The target is a DUF1934 domain-containing protein from Bacteria, and the binder is a small designed protein.

Target sequence: MTPRRAVVELELISRIDQDGDCTETRTFARGELTRLRDSVTLAYREPDGDSRTQIRLSENGQALIHRTGEFSGRIPVCPGEWAEFLYHTPYGDLELACEGLELLLEEENTAGQLVLRYRIGTPDGDIISENHITIIYKESAN

Starting design, the first reference: DYVKLKIEFGGIKLNLYTSEENAKKFKEFFEKLKKKSKKKSKSFIKILFRFLFGSFKGFFSSR

Every structure and every binding outcome here is computed, not measured, and any of them could be mistaken.

## N15Y and L16D

Does changing N to Y at position 15 together with L to D at position 16 weaken binding? Yes, by a large margin in the prediction, so the starting design remains the reference.

Both residues sit on the binder's second strand. In the reference, N15 pairs with the target's E95 through backbone and side chain, while L16 rests against the target's G92, D93 and L94. The model finds no dependable placement for the mutant, so its new contacts can't be read. A plausible reason for the drop is charge: D16 would put a negative side chain where a greasy one sat, close to the target's own acidic D93.

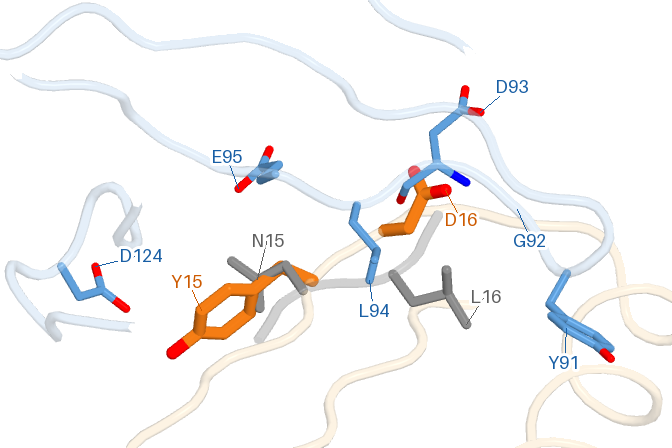
N15Y and L16D, with the old side chains in gray, the new ones in orange and target residues in blue, including Y91, D93, L94 and E95; the mutant is laid onto the earlier design's pose. These views use one predicted model apiece and draw its polar contacts as dashes; the text counts only contacts that most of the models share.

## F26L, K46L and F49Y

Is binding to the target diminished in the mutant with F to L at position 26, K to L at position 46 and F to Y at position 49? No, it is predicted to be about the same, and the reference stays in place.

F26 is on the first helix and touches the target's Y91; L26 still does. On the second helix, K46 lies against the target's D21, but L46 only grazes Q18. F49 covers the target's L94 and I128, whereas Y49 moves to Q18. The whole pose shifts, and the binder's N22 picks up a hydrogen bond to the backbone of the target's Y91. Perhaps these gains and losses offset each other, but the contacts can't settle how much each substitution matters.

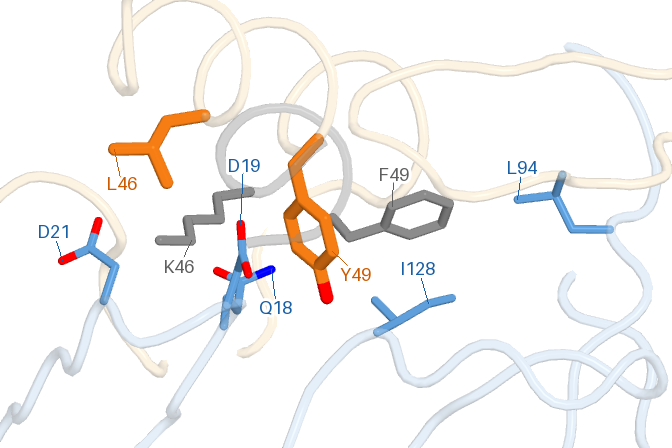
F49Y and K46L beside the target's Q18, D19, D21, L94 and I128.

## K13L, K46P and R50H

I'd be grateful to know whether K to L at position 13, K to P at position 46 and R to H at position 50 together lose or gain affinity relative to the reference. Neither, according to the prediction: the mutant comes out about level, and the reference is unchanged.

K13, on the second strand, makes a backbone hydrogen bond to the target's D126, and L13 has only faint contact there. At position 46 on the second helix, contact passes from the target's D21 to Q18. R50, further along that helix, has no lasting contact in the reference, while H50 settles against the target's I16 and T23. The pose shifts again, with the binder's N22 and K25 now against the target's Y91. The new contacts may make up for the lost ones, though that is only an inference.

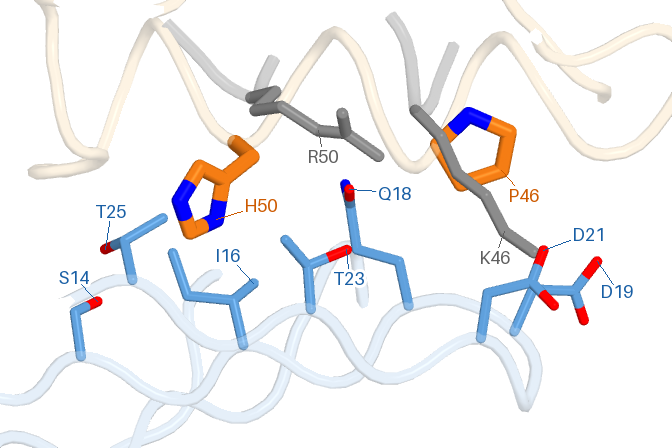
R50H and K46P near the target's I16, Q18, D21 and T23.

## L16G, N22Q and L52F

Would L to G at position 16, N to Q at position 22 and L to F at position 52 tighten or loosen the grip on the target? Loosen it, and greatly, by the model's estimate. The reference carries on unchanged.

L16 covers the target's G92, D93 and L94 from the second strand. N22, on the first helix, is only lightly in contact with P90 and Y91, and L52, on the second helix, skims R67, F71, T89 and L94. The mutant has no trustworthy pose to compare. Glycine has no side chain to cover the target's L94, which may contribute to the loss, but the three substitutions can't be separated.

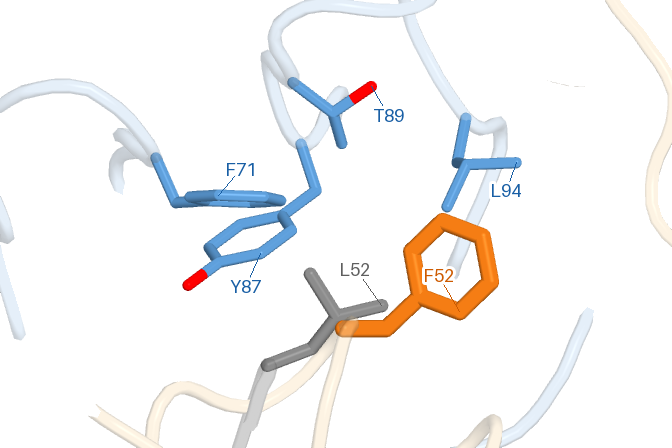
L52F near the target's F71, Y87, T89 and L94, with the mutant laid onto the earlier design's pose.

## T18V, L52I and G54I

How does changing T to V at position 18, L to I at position 52 and G to I at position 54 alter the interaction between binder and target? The interaction is predicted to be diminished, plainly though not drastically, and the reference is kept.

T18, on the second strand, uses its side chain to hydrogen-bond to the backbone of the target's Y91. L52 on the second helix and G54 in the loop after it make only light contacts, G54's being with I16 and R67. The mutant's pose is too uncertain to show what replaces them. Valine can't make a side-chain hydrogen bond, so losing the one at T18 is a reasonable suspect, but not a proven one.

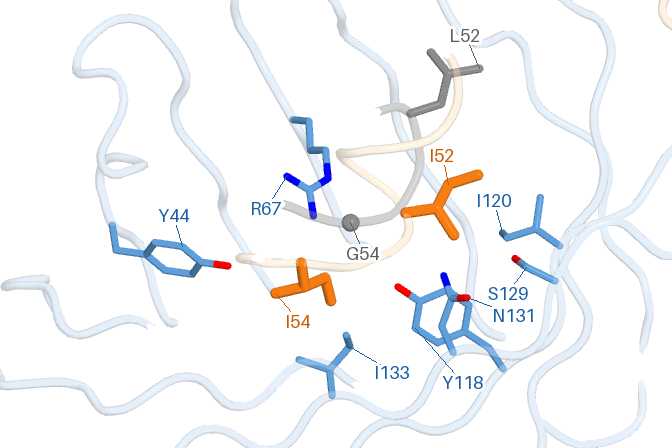
L52I and G54I near the target's Y44, R67, Y118 and I120, with the mutant laid onto the earlier design's pose.

## F29V and I45S

True or false: compared with the reference, F to V at position 29 and I to S at position 45 change binding to the target very little. False; binding is predicted to improve, and this mutant becomes the new reference.

Position 29 is on the first helix, and V29 stays against the target's Y91 just as F29 did. At the start of the second helix, I45 only brushes the target's Q18, while S45 forms a backbone hydrogen bond to it. The pose shifts, bringing the binder's L16, N22 and K25 onto Y91, at the cost of N15's side-chain contacts with the target's E95. The smaller valine may leave room for this closer gathering around Y91, though the model doesn't show which substitution drives the shift.

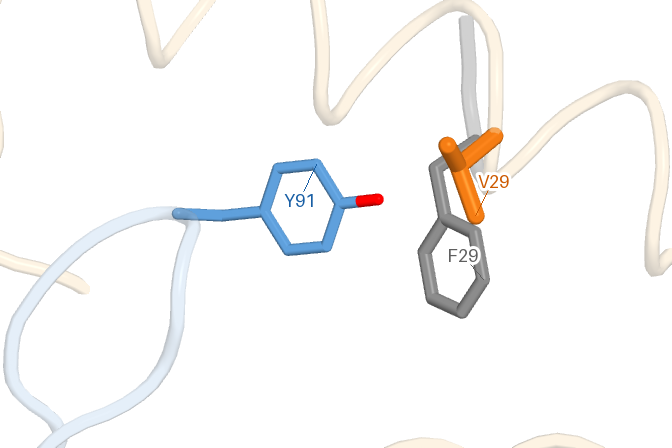
F29V against the target's Y91.

## Y17R and F49Y

Does Y to R at position 17 with F to Y at position 49 weaken binding? No, it is predicted to strengthen it by a large margin, and both substitutions enter the reference.

Y17 sits on the second strand, where its backbone pairs with the target's D93 and its side chain hydrogen-bonds to E95. R17 keeps the backbone pairing and forms a salt bridge with E95. On the second helix, Y49 holds the same ground as F49, against the target's I16, Q18, I128 and S129, and adds a hydrogen bond to N131. Elsewhere, the binder's K4 also forms a salt bridge with E95. A positive charge facing an acidic residue, plus a polar group for N131, fits the gain, but the two changes were never tested apart.

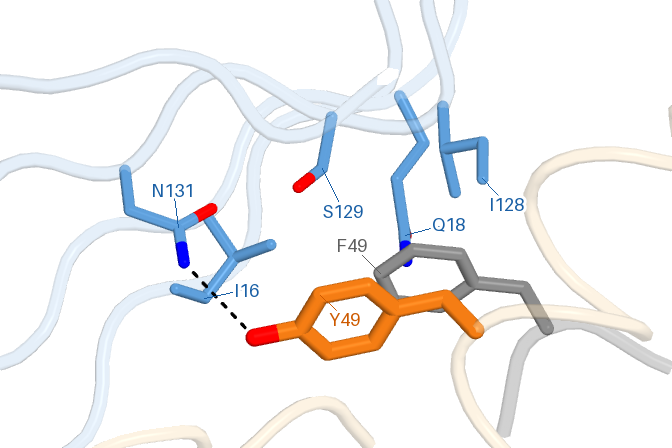
F49Y among the target's I16, Q18, I128, S129 and N131.

## F53D and F60H

Is binding to the target diminished in the mutant with F to D at position 53 and F to H at position 60? Yes, severely so in the prediction, and the reference stands.

F53, on the second helix, lies against the target's Y87 and I120. D53 gains a salt bridge with the target's R67 but also comes close to D48, which carries the same negative charge. F60, in the closing loop, touches the target's I65, R67 and I75, and H60 holds no lasting contact. The likeliest reading is that one salt bridge doesn't repay the loss of aromatic cover on a largely greasy patch.

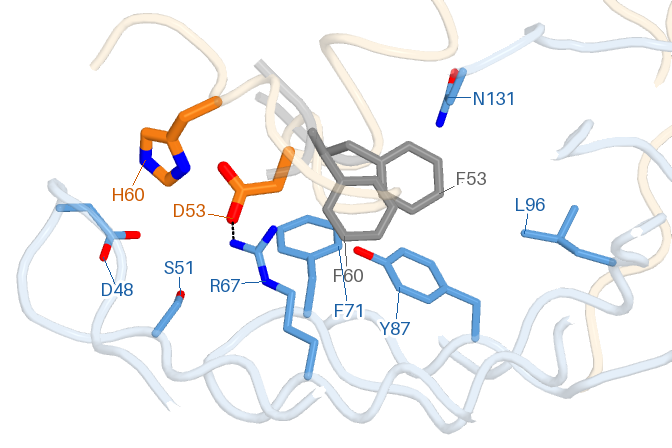
F53D and F60H near the target's D48, R67, F71, Y87 and L96.

## S37A and S43T

I'd like to know whether S to A at position 37 and S to T at position 43 lose or gain affinity relative to the reference. The mutant is predicted to lose a great deal, so it is set aside.

S37, on the first helix, has no lasting contact with the target before or after. S43, in the loop leading to the second helix, rests on the target's D19, and T43 does not. Further away, the binder's N22 and K25 come off the target's Y91, and L52 loses a backbone hydrogen bond to Y87. Those losses go with a weaker interface, but the contacts don't explain why two such mild substitutions should cause them.

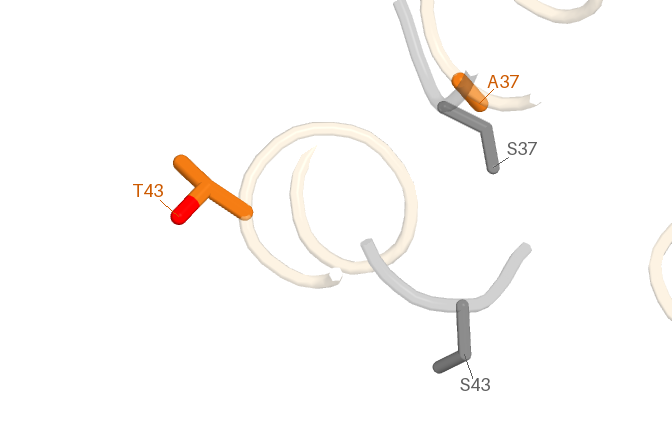
S43T and S37A, with the old binder laid onto the new pose; no target residue is close enough to be drawn.

## N22W, V29Y and F59I

Would N to W at position 22, V to Y at position 29 and F to I at position 59 tighten or loosen the grip on the target? Loosen it considerably, the prediction says, and the reference doesn't change.

On the first helix, W22 stays against the target's Y91 as N22 did, but Y29 loses the contact V29 had there. F59, in the closing loop, nestles among several target residues, including L12, T53, I55 and Y118. I59 keeps its backbone hydrogen bond to S14 but touches little beyond I133. Isoleucine is smaller and has no ring, so it probably fills this pocket less well. The binder's L16 and K25 also leave Y91, so position 59 can't take all the blame.

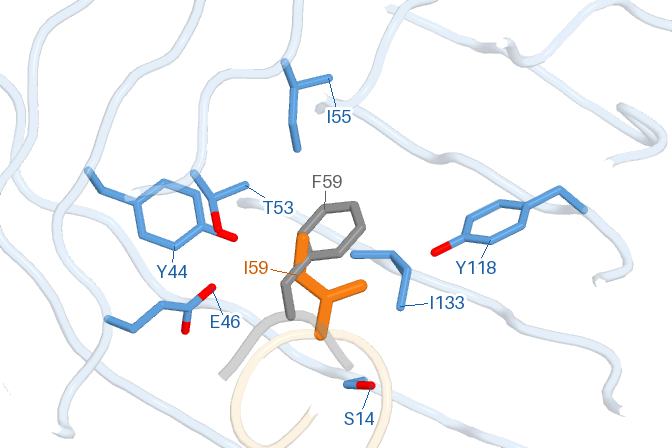
F59I near the target's S14, Y44, I55, Y118 and I133.

## K13R, N15R and G54E

How does changing K to R at position 13, N to R at position 15 and G to E at position 54 alter the interaction between binder and target? It is predicted to be enhanced, and this mutant becomes the reference.

The two arginines sit on the second strand. R13 keeps the backbone hydrogen bond to the target's D126 and adds a salt bridge to it, along with a side-chain hydrogen bond to the backbone of D124. R15 keeps its backbone pairing with the target's E95 and forms salt bridges with both E95 and D124. E54, in the loop after the second helix, only grazes R67. Positive side chains facing a cluster of acids are the natural explanation, with E54's share unknown.

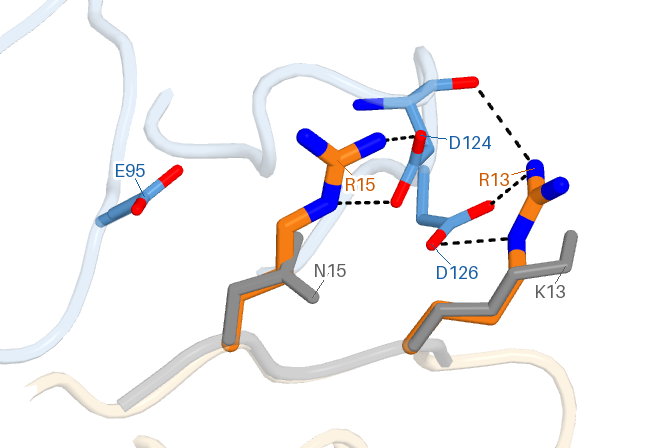
N15R and K13R facing the target's E95, D124 and D126.

## R13Q, F51S and L52E

True or false: compared with the reference, R to Q at position 13, F to S at position 51 and L to E at position 52 change binding to the target very little. False; binding is predicted to deteriorate sharply, and the reference is retained.

R13 holds the target's D124 and D126 from the second strand. On the second helix, F51 covers the target's F71 and Y91, while L52 sits among F71, Y87 and L94. The mutant has no reliable pose. Still, it removes a positive charge facing acids and puts polar or charged groups among greasy residues, and either could plausibly hurt.

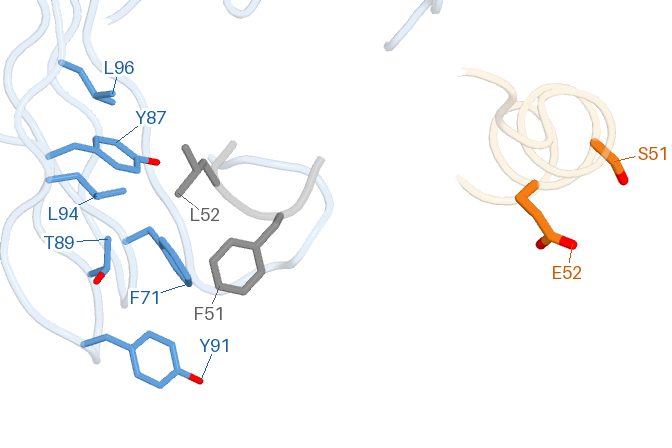
L52E and F51S near the target's F71, Y87, Y91 and L94, with the mutant laid onto the earlier design's pose.

## T18V and G58D

Does T to V at position 18 with G to D at position 58 weaken binding? Yes, heavily, in the model's view, and the reference holds.

T18's side chain hydrogen-bonds to the backbone of the target's Y91 from the second strand. V18 can't, and only lightly touches Y91, G92 and D93. Its neighbor L16 also comes away from those three residues. Position 58, in the closing loop, has no lasting contact either way. The lost hydrogen bond is the clearest candidate, though D58 could matter in ways the contacts don't show.

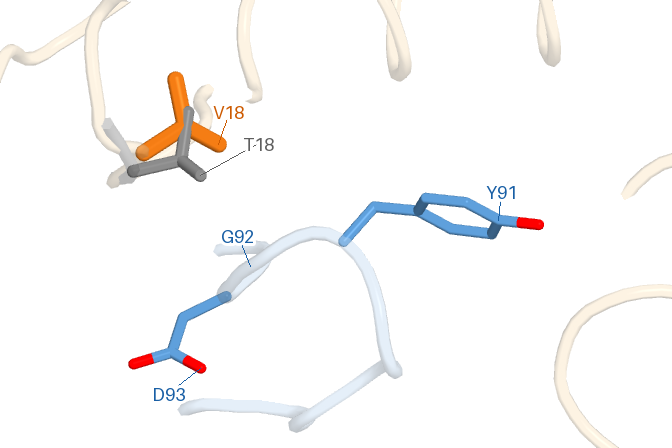
T18V beside the target's Y91, G92 and D93.

## L16A and F53M

Is binding to the target diminished in the mutant with L to A at position 16 and F to M at position 53? Yes, plainly, by prediction, and the reference is unchanged.

L16 covers the target's Y91, G92, D93 and L94 from the second strand, and A16 barely reaches D93 and L94. On the second helix, M53 keeps the backbone hydrogen bond to the target's R67 and the contact with Y87, but gives up I120. The binder's F26 and F30 move onto L94, apparently without making up the difference. Alanine is simply smaller, which fits the thinner cover, though F53M may share the cost.

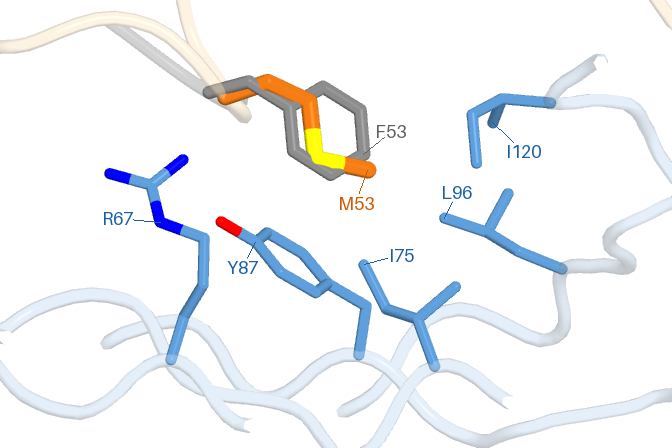
F53M near the target's R67, I75, Y87 and I120.

## S43T and F53M

I'd be glad to learn whether S to T at position 43 and F to M at position 53 lose or gain affinity relative to the reference. They are predicted to lose a lot of it, and the reference stays.

T43, in the loop before the second helix, still rests on the target's D19. M53 again keeps R67 and Y87 but not I120, and the binder's K46 loses its hydrogen bond to the target's Q18. Swapping an aromatic ring for a flexible chain may weaken the fit, but these modest contact changes don't account for so large a drop.

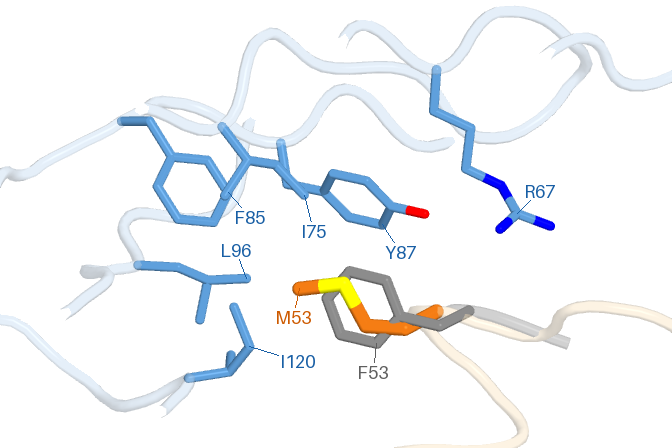
F53M near the target's R67, F85, Y87 and I120.

## S43T, F53M and S55G

Would S to T at position 43, F to M at position 53 and S to G at position 55 tighten or loosen the grip on the target? Loosen it, plainly, according to the prediction, so the reference is kept.

Here T43 barely meets the target's D19, and M53 keeps its backbone hydrogen bond to R67 but no longer covers Y87 or I120. G55, in the loop after the second helix, just reaches E70 and F71, where S55 had no lasting contact. The binder's S45 and F56 gain hydrogen bonds, while F51 comes off the target's Y91 and L52 off L94. The lost greasy cover probably outweighs the new polar contacts.

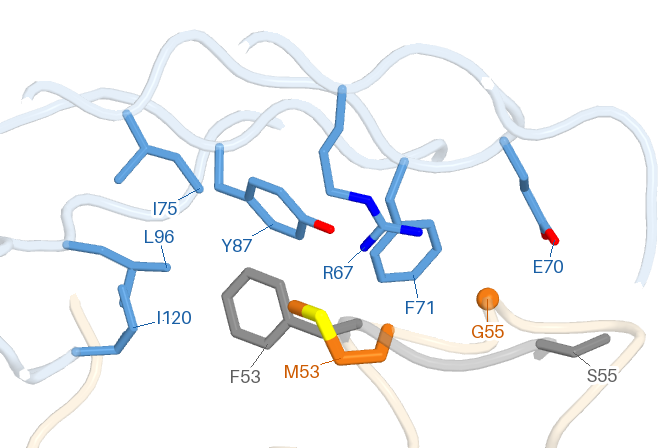
F53M and S55G near the target's R67, E70, F71, Y87 and I120.

## K46Q and F60L

How does changing K to Q at position 46 and F to L at position 60 alter the interaction between binder and target? It leaves the predicted interaction about unaltered, so the reference isn't replaced.

K46, on the second helix, forms a salt bridge with the target's D21 and hydrogen bonds to Q18 and T23. Q46 is uncharged and keeps only its contact with Q18. Position 60, in the closing loop, has no lasting contact before or after. The salt bridge to D21 seems to add little to the prediction, perhaps because other contacts carry the interface.

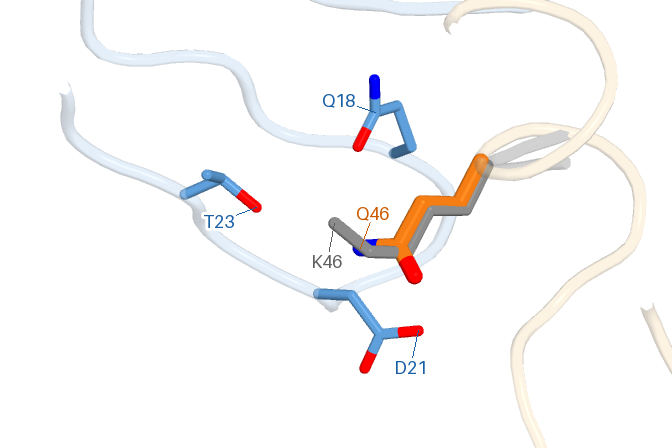
K46Q beside the target's Q18, D21 and T23.

## The overall best

The best design overall is the mutant that brought in K13R, N15R and G54E, on top of F29V, I45S, Y17R and F49Y. It is predicted to bind far better than the starting design.

Final design: DYVKLKIEFGGIRLRLRTSEENAKKFKEVFEKLKKKSKKKSKSFSKILYRFLFESFKGFFSSR

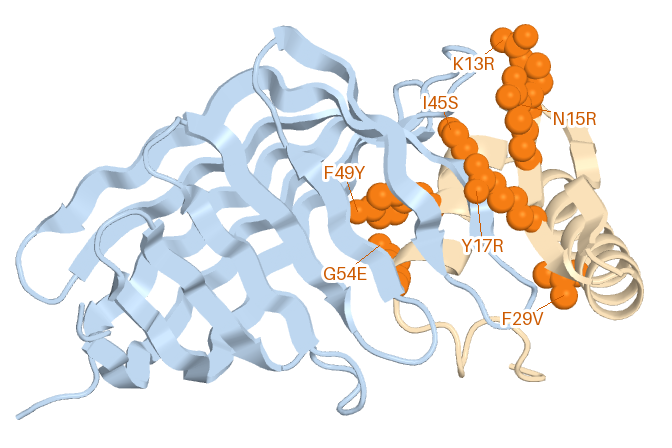
The whole final complex, with the target in pale blue, the binder in pale orange and the side chains that differ from the start as orange spheres.

## What this target wants from a binder

The predictions favor positive charge on the binder's second strand. Arginines at 13, 15 and 17 face the target's E95, D124 and D126, and each arrived in a mutant that improved. Each came with other substitutions, so their separate shares are unknown.

Between them, position 16 favors a leucine-sized greasy side chain over the target's Y91 to L94 stretch. Aspartate, glycine and alanine there all came with weaker predicted binding, always alongside other changes. Position 18 favors threonine, which can hydrogen-bond to the backbone of Y91; both mutants with valine there did worse.

The first helix gathers around the target's Y91. Valine at 29 suits it in the prediction, while tyrosine there lost the contact in a mutant that fell well behind. Position 26 seems to tolerate either phenylalanine or leucine.

On the second helix, the predictions favor greasy side chains at 51, 52 and 53, set against the target's F71, Y87, L94 and I120. Every change tried at these positions came with a loss, even the mild ones. Tyrosine at 49 combines greasy contact with a hydrogen bond to N131, though it gave no gain in an earlier mutant with a different pose. Position 46 looks forgiving: leucine, proline and glutamine all left the prediction about level.

The things to avoid, then, are negative charge near the target's acids, polar or shrunken side chains on its greasy patches, and casual changes at serine 43, since every mutant with threonine there lost ground for reasons the contacts don't fully explain.